The target was a putative orfan protein from Tupanvirus, possibly a single domain of it, and the binder was a 120-residue nanobody.

Target sequence: MMHFENLSEEEIIENRDKICFSHLLNNRKLSVPTLEKLLGYINLKQTLITQDLTPEFVVNFVLNEEYQEEDDEKTITIDLILQHQKFCRDDILKLYNNN

Starting nanobody: QVQLQESGGGLVQAGGSLRLSCAASGSIFILYTIDWDRQAPGKQRELVATIDRFGNTNYADSVKGRFTISRDNAKNTVYLQMNSLKPEDTAVYYCNAKRRRRSGSLVEYWGQGTQVTVSS

Computed backbone of the complex, before any changes:
């Protein structure tokens, strides 16, 4: 078992193939740049519930059908995001409409 | 749905330079490996250059030292800088974006291609 509470974010990225991200995300907050490098390894629904995201991350990845691979990720709504994130609906809608 | 658009092709004299661009719409490139392939008349398509999601590059021997692949994830664009062009580089150049889903399945998109013609 890898003890991820003591790893740097760079070490987490380097060891990404060996880490249980379901466990890590429930126990630790990662920066948005690190979360971006872990895309493809992390579940987006768990990420939005456990991590502090930006509106850009949400629009570019969490609400993006190309990156919603699992069934639970495909059910993510703006309302669910607003329940768990500090930004408001307008922050999302401005970016979403500009896309 | 990802759409890829190549641009920057054209006619150039031998020894000249061109810069190709591959811009994606509808998706962010951050997870994708991007290839440039080319196909000359009567020849099979060949891999020219590749860049993975972490920025690691590789090149065909025929272009190494003359071509440089780069990516700008903020602009959702990949570039191929082609220097010291030779008539043998004449081909249609294709952008290819690919990644593997967590399930293991391959996702792959191709552009329509852009013509590069190098005159002697």
């Amino acid at each position: 078992m890898m003890h991820f509470e003591n790893l740097s974010e760079e070490e987490i990225i380097e060891n990404r193939d060996k880490i249980c991200f379901s466990h890590l995300l429930n126990n630790r907050k990662l920066s948005v740049p690190t979360l971006e490098k872990l895309l493809g390894y992390i579940n987006l629904k768990q990420t939005l519930i456990t991590q502090d995201l930006t509106p850009e991350f949400v629009v570019n990845f969490v609400l993006n059908e190309e990156y919603q691979e699992e069934d639970d990720e495909k059910t993510i709504t703006i309302d669910l995001i607003l329940q768990h994130q500090k930004f408001c609906r307008d922050d999302i809608l401005k970016l979403y409409n500009n896309n | 749905q990802v759409q890829l658009q190549e641009s920057g092709g054209g006619l150039v004299q031998a020894g000249g330079s061109l810069r190709l661009s591959c811009a994606a719409s509808g998706s962010i490139f951050i997870l994708y490996t991007i290839d440039w392939d080319r196909q000359a008349p009567g020849k099979q398509r060949e891999l020219v250059a590749t860049i993975d999601r972490f920025g690691n590059t590789n090149y065909a021997d025929s272009v190494k030292g003359r071509f440089t692949i780069s990516r700008d994830n903020a602009k959702n664009t990949v570039y191929l800088q082609m220097n010291s062009l030779k008539p043998e580089d004449t081909a249609v150049y294709y952008c290819n974006a690919k990644r593997r889903r967590r399930s293991g399945s391959l996702v792959e998109y191709w552009g329509q291609g852009t013509q590069v013609t190098v005159s002697s």

The site spanned helices and loops, including the target's R16, the segment from E36 to N43, F61, and an acidic stretch from E66 to E73 that contains Y67. Numbering runs sequentially along each chain, not by an antibody scheme. All structures, and all gains, losses and ties in binding, were computed rather than measured. Each trial applied swaps to the incumbent, the best nanobody up to that point.

Trial 1 swapped I to R at position 30 in CDR1, where the isoleucine had rested against target E36 and F61. The variant was predicted to come out ahead of the starting design and became the incumbent. R30 kept the F61 contact and formed a salt bridge with E36, probably because arginine offers an aliphatic stem to the ring and a charged tip to the carboxylate. Elsewhere, binder S27 and I28 gained contacts with target E66, while binder Y32 and R99 lost hydrogen bonds to it.

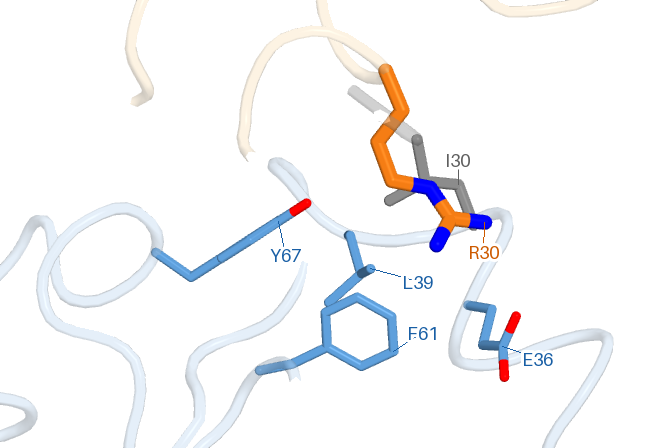
I to R at position 30 beside target E36 and F61, with the old side chain gray, the new one orange and target residues blue. Here and below, any dashes link polar atoms that lie close in one sampled model; the description keeps to bonds found in a majority of the models.

Trial 2 swapped R to N at position 53 in CDR2, where the arginine had hydrogen-bonded to the backbone of target K37 and L39. Next to the incumbent, the variant was expected to bind far worse. It could not be placed reliably on the target; asparagine was probably too short to reach those backbone groups.

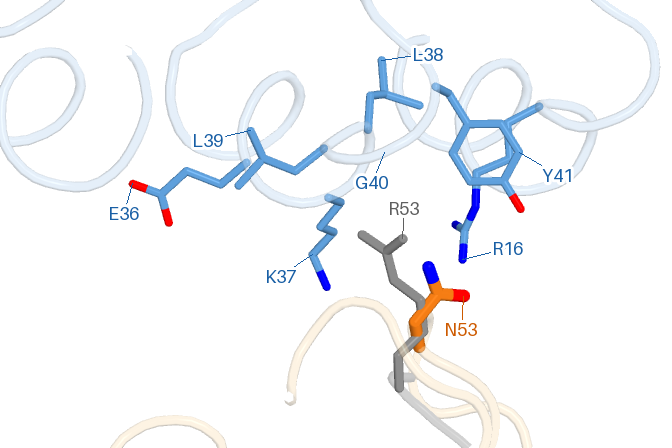
R to N at position 53, near target K37 and L39.

Trial 3 combined S to I at position 27, I to P at position 28 and R to L at position 102. S27 had hydrogen-bonded to target N64, E66 and Y67, and I28 had leaned on E66 and Y67. R102, in CDR3, had lain along target G40 and Y41, bonded to the I42 backbone, and formed salt bridges with E69, E70 and E73. Predicted binding worsened sharply, and no dependable complex emerged. Polar groups were removed from two loops at once, so no single swap could be blamed.

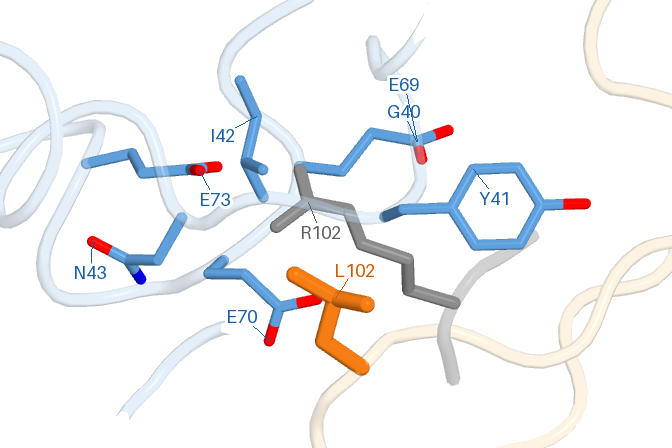
R to L at position 102, among target G40, Y41, E69, E70 and E73.

Trial 4 swapped L to S at position 31 in CDR1, where the leucine had nestled against target L39 and Y67. Modelled binding moved downward. S31 touched and hydrogen-bonded to Y67 but left L39, and binder S27 lost bonds to target E66 and Y67. The new hydrogen bond apparently did not make up for the lost hydrophobic contact.

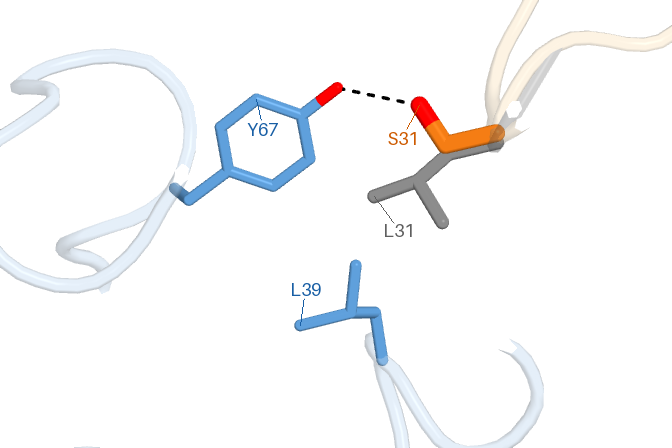
L to S at position 31 near target L39 and Y67, with the old binder laid onto the new pose.

Trial 5 combined R to E at position 30, L to N at position 31 and R to Y at position 102. The old residues had engaged target E36 and F61, L39 and Y67, and the acidic stretch, respectively. Computed affinity declined steeply, and the binding geometry was uncertain. Placing a negative charge near target E36 while removing a positive one from the glutamate cluster was plausibly unfavorable, though the swaps were not separated.

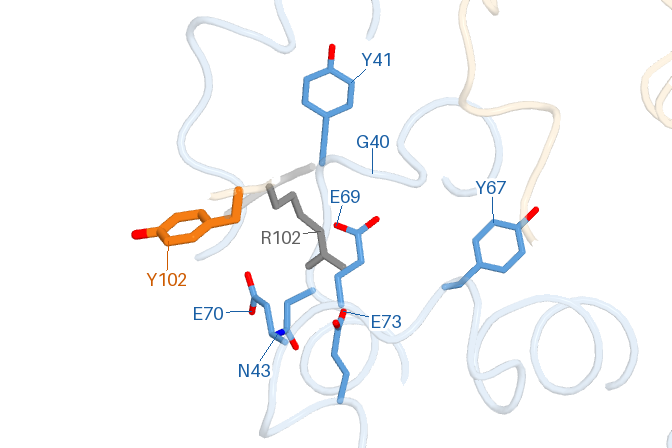
R to Y at position 102 near target E69, E70 and E73, with the variant laid onto the earlier pose.

Trial 6 swapped I to W at position 28, whose side chain had lain against target E66 and Y67. The variant was predicted to fall far behind the incumbent. No trustworthy placement was found, perhaps because the indole was too bulky for this spot.

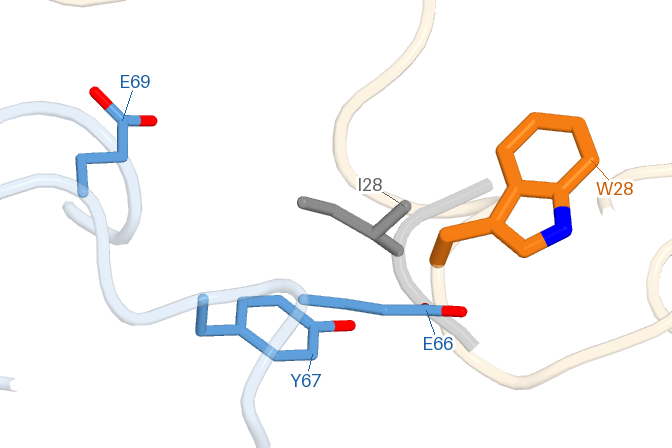
I to W at position 28, beside target E66 and Y67.

Trial 7 paired I to V at position 34 with R to L at position 101. I34 had made no lasting target contact, and R101 had only grazed target E69. The variant was expected to bind about as well as the incumbent, which was retained. It adopted a different pose, with L101 against target E65 and E66 and V34 still out of contact. The charge at position 101 therefore seemed dispensable.

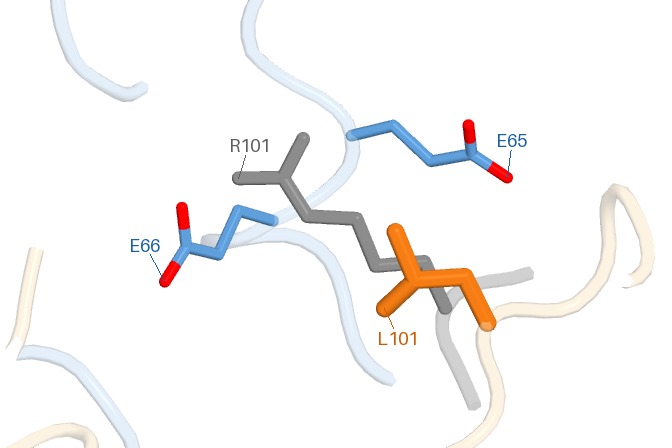
R to L at position 101 near target E65 and E66, with the old binder laid onto the new pose.

Trial 8 paired Y to L at position 32 with F to Y at position 54. Y32 had no persistent target contact in the incumbent, and F54, in CDR2, had rested on target R16. Predicted binding improved, and both swaps were carried forward. Y54 touched target I13, R16 and K37 and hydrogen-bonded to R16 and the K37 backbone, while L32 stayed clear. The added hydroxyl offered a likely explanation, but neither swap was tested alone.

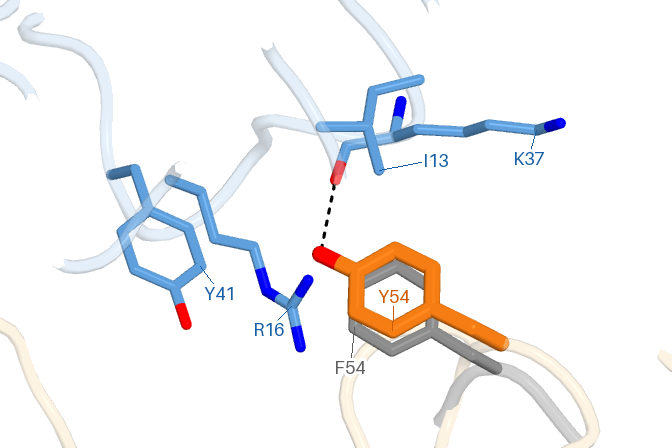
F to Y at position 54, among target I13, R16 and K37.

Trial 9 paired S to V at position 27 with R to N at position 53. The serine had hydrogen-bonded to target N64, E66 and Y67, and the arginine to the backbone of target E36, K37 and L39. Modelled binding moved far downward. The pose shifted, V27 merely brushed Y67, and N53 held no contact. Binder R30 left target E36 and F61 and approached the like-charged R16. Given trial 2, the swap at position 53 may have sufficed to cause the loss.

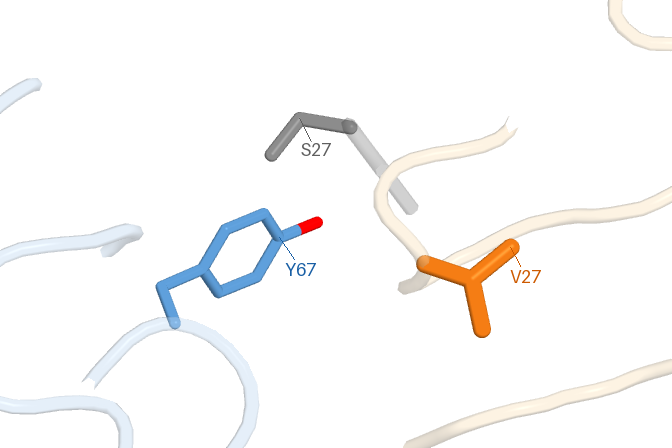
S to V at position 27 near target Y67, with the old binder laid onto the new pose.

Trial 10 paired R to S at position 102 with S to A at position 103. R102 had bridged target E69, E70 and E73, whereas S103 had no regular partner. Computed affinity declined greatly. S102 hydrogen-bonded to target G40, E69 and E70, but the salt bridges and the bond to I42 were gone. Since A103 also made no contact, the missing arginine was the likelier cause.

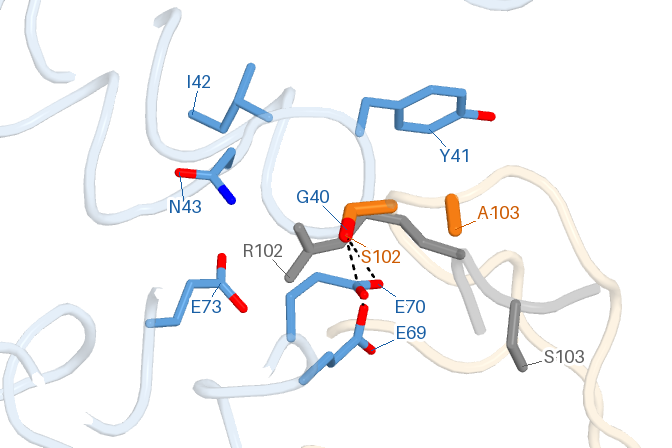
R to S at position 102 and S to A at position 103, near target G40, E69, E70 and E73.

Trial 11 combined three CDR3 swaps: R to L at position 101, S to E at position 105 and E to D at position 108. Only R101 had been in sustained contact with the target, at E69. The variant was predicted to come out ahead and became the incumbent. L101 still lay against E69, E105 and D108 stayed off the target, and binder R99 regained its hydrogen bond to the target E66 backbone. A subtle change in loop shape was possible, but no individual swap could be credited.

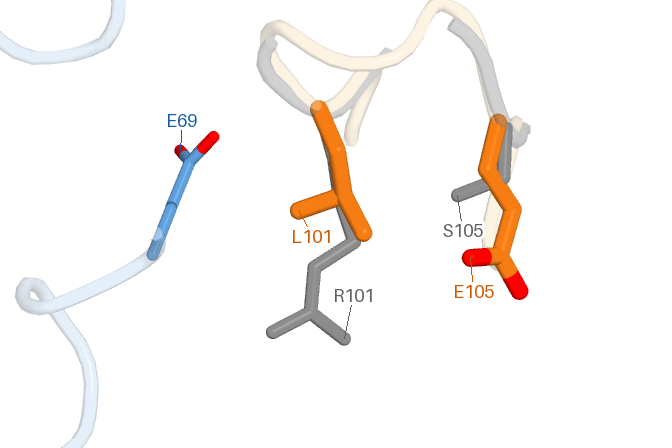
R to L at position 101 and S to E at position 105, with target E69.

Trial 12 swapped S to N at position 27, where the serine had hydrogen-bonded to target N64, E66 and Y67. The variant was expected to bind worse than the incumbent. N27 bonded to E66 and Y67 but no longer to N64, suggesting that the small hydroxyl fitted this network better than an amide.

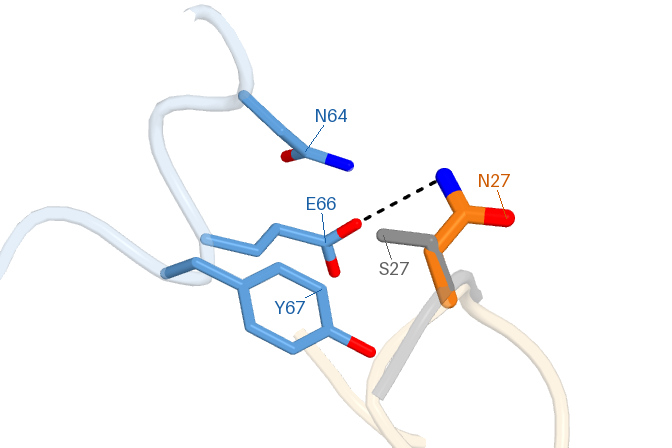
S to N at position 27, beside target N64, E66 and Y67.

Trial 13 paired L to K at position 31 with R to Q at position 102, replacing the partners of target L39 and Y67 and of the glutamate cluster. Predicted binding worsened markedly, with no credible docked arrangement. Either a charge on the hydrophobic patch or a neutral residue among the glutamates could have been responsible.

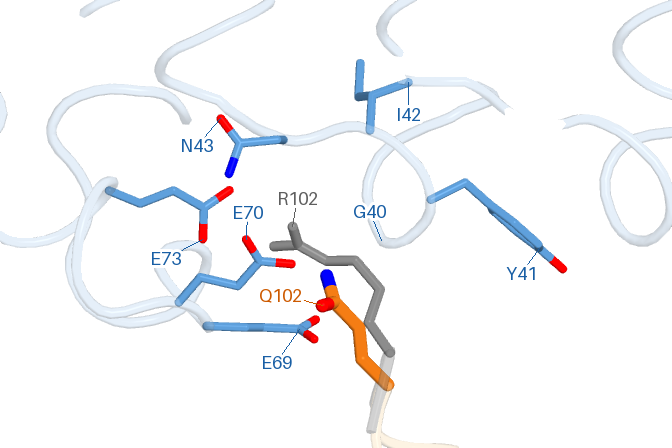
R to Q at position 102 near target E69, E70 and E73, with the variant laid onto the earlier pose.

Trial 14 swapped N to G at position 56, a CDR2 residue without a consistent target contact. Modelled binding moved neither up nor down to any clear extent, and the incumbent stayed. G56 likewise stood apart from the target, which probably explained the tolerance.

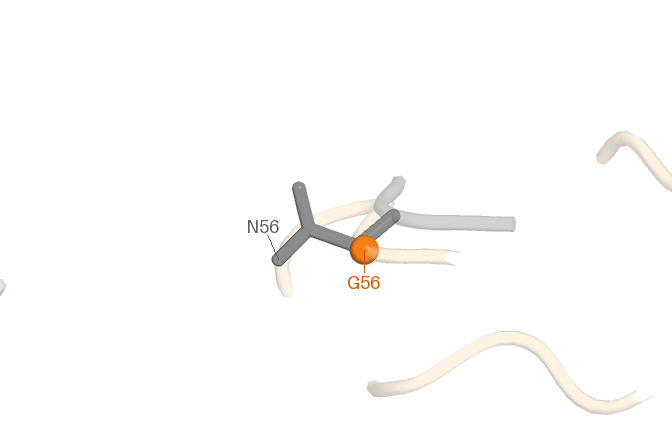
N to G at position 56, with no target residue close enough to be drawn.

Trial 15 swapped L to I at position 101, where the leucine had rested on target E69. Computed affinity declined. I101 kept that contact, but binder R99 lost its bond to the target E66 backbone. Branching closer to the main chain may have disturbed the loop.

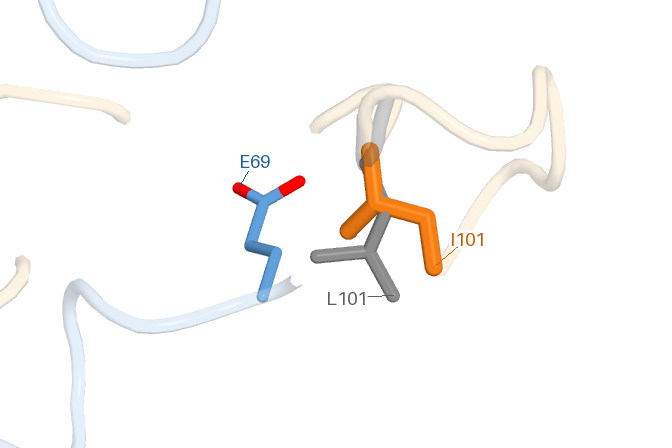
L to I at position 101, beside target E69.

Trial 16 paired L to R at position 101 with R to M at position 102. L101 had touched target E69, and R102 had bridged E69, E70 and E73. The variant was predicted to land far behind the incumbent, and its position on the target was unresolved. Earlier incumbents had tolerated R101, so the loss more likely arose at position 102, with a neighboring arginine unable to substitute.

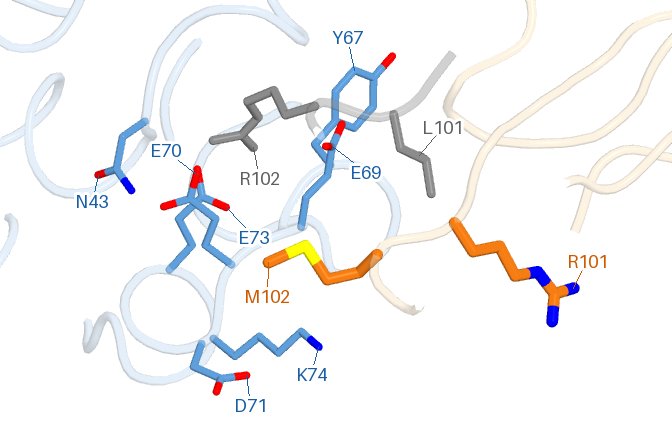
L to R at position 101 and R to M at position 102 near target E69, E70 and E73, with the variant laid onto the earlier pose.

Trial 17 swapped L to H at position 31, the partner of target L39 and Y67. The variant was expected to bind far worse, and no convincing complex was obtained. As with serine, a more polar side chain seemed ill-suited to this patch, and the rigid ring may also have fitted poorly.

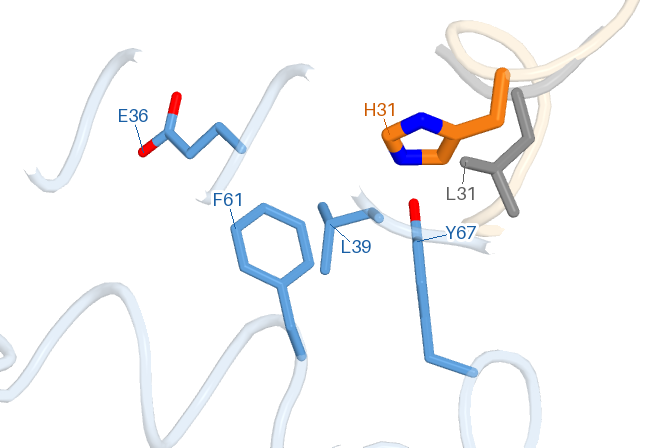
L to H at position 31 near target L39 and Y67, with the variant laid onto the earlier pose.

The best design overall came from trial 11 and carried R30, L32, Y54, L101, E105 and D108. It was predicted to bind far better than the start, with moderate confidence in its interface.

Final nanobody: QVQLQESGGGLVQAGGSLRLSCAASGSIFRLLTIDWDRQAPGKQRELVATIDRYGNTNYADSVKGRFTISRDNAKNTVYLQMNSLKPEDTAVYYCNAKRRLRSGELVDYWGQGTQVTVSS

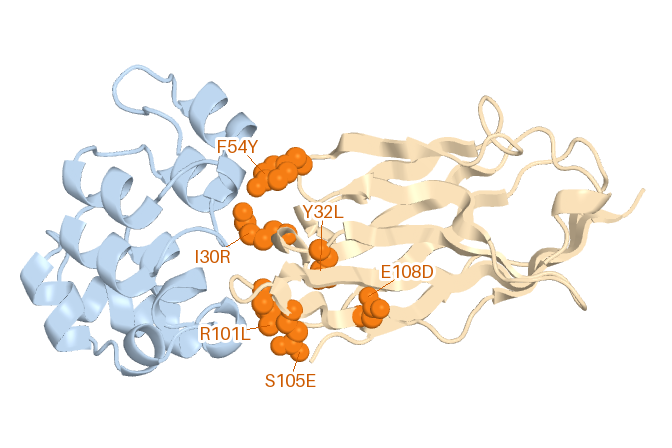
The final complex, with the target pale blue, the binder pale orange and the side chains that differ from the start as orange spheres.

The predictions favored long, positively charged binder side chains at three positions: R30 against target E36 and F61, R53 reaching the target backbone at K37 and L39, and R102 among target E69, E70 and E73. Every variant lacking R102 fared far worse, although each carried other swaps too. In CDR1, they favored a small hydroxyl at position 27 for target N64 and E66, and aliphatic residues at positions 28 and 31 around target Y67 and L39. Tyrosine at position 54 appeared to suit target R16 and K37, and leucine was preferred to isoleucine at position 101, beside the contacts of binder R99 with target E66 and E69. They argued against shortening R53, neutralizing R102, placing a bulky ring at position 28 or making position 31 polar.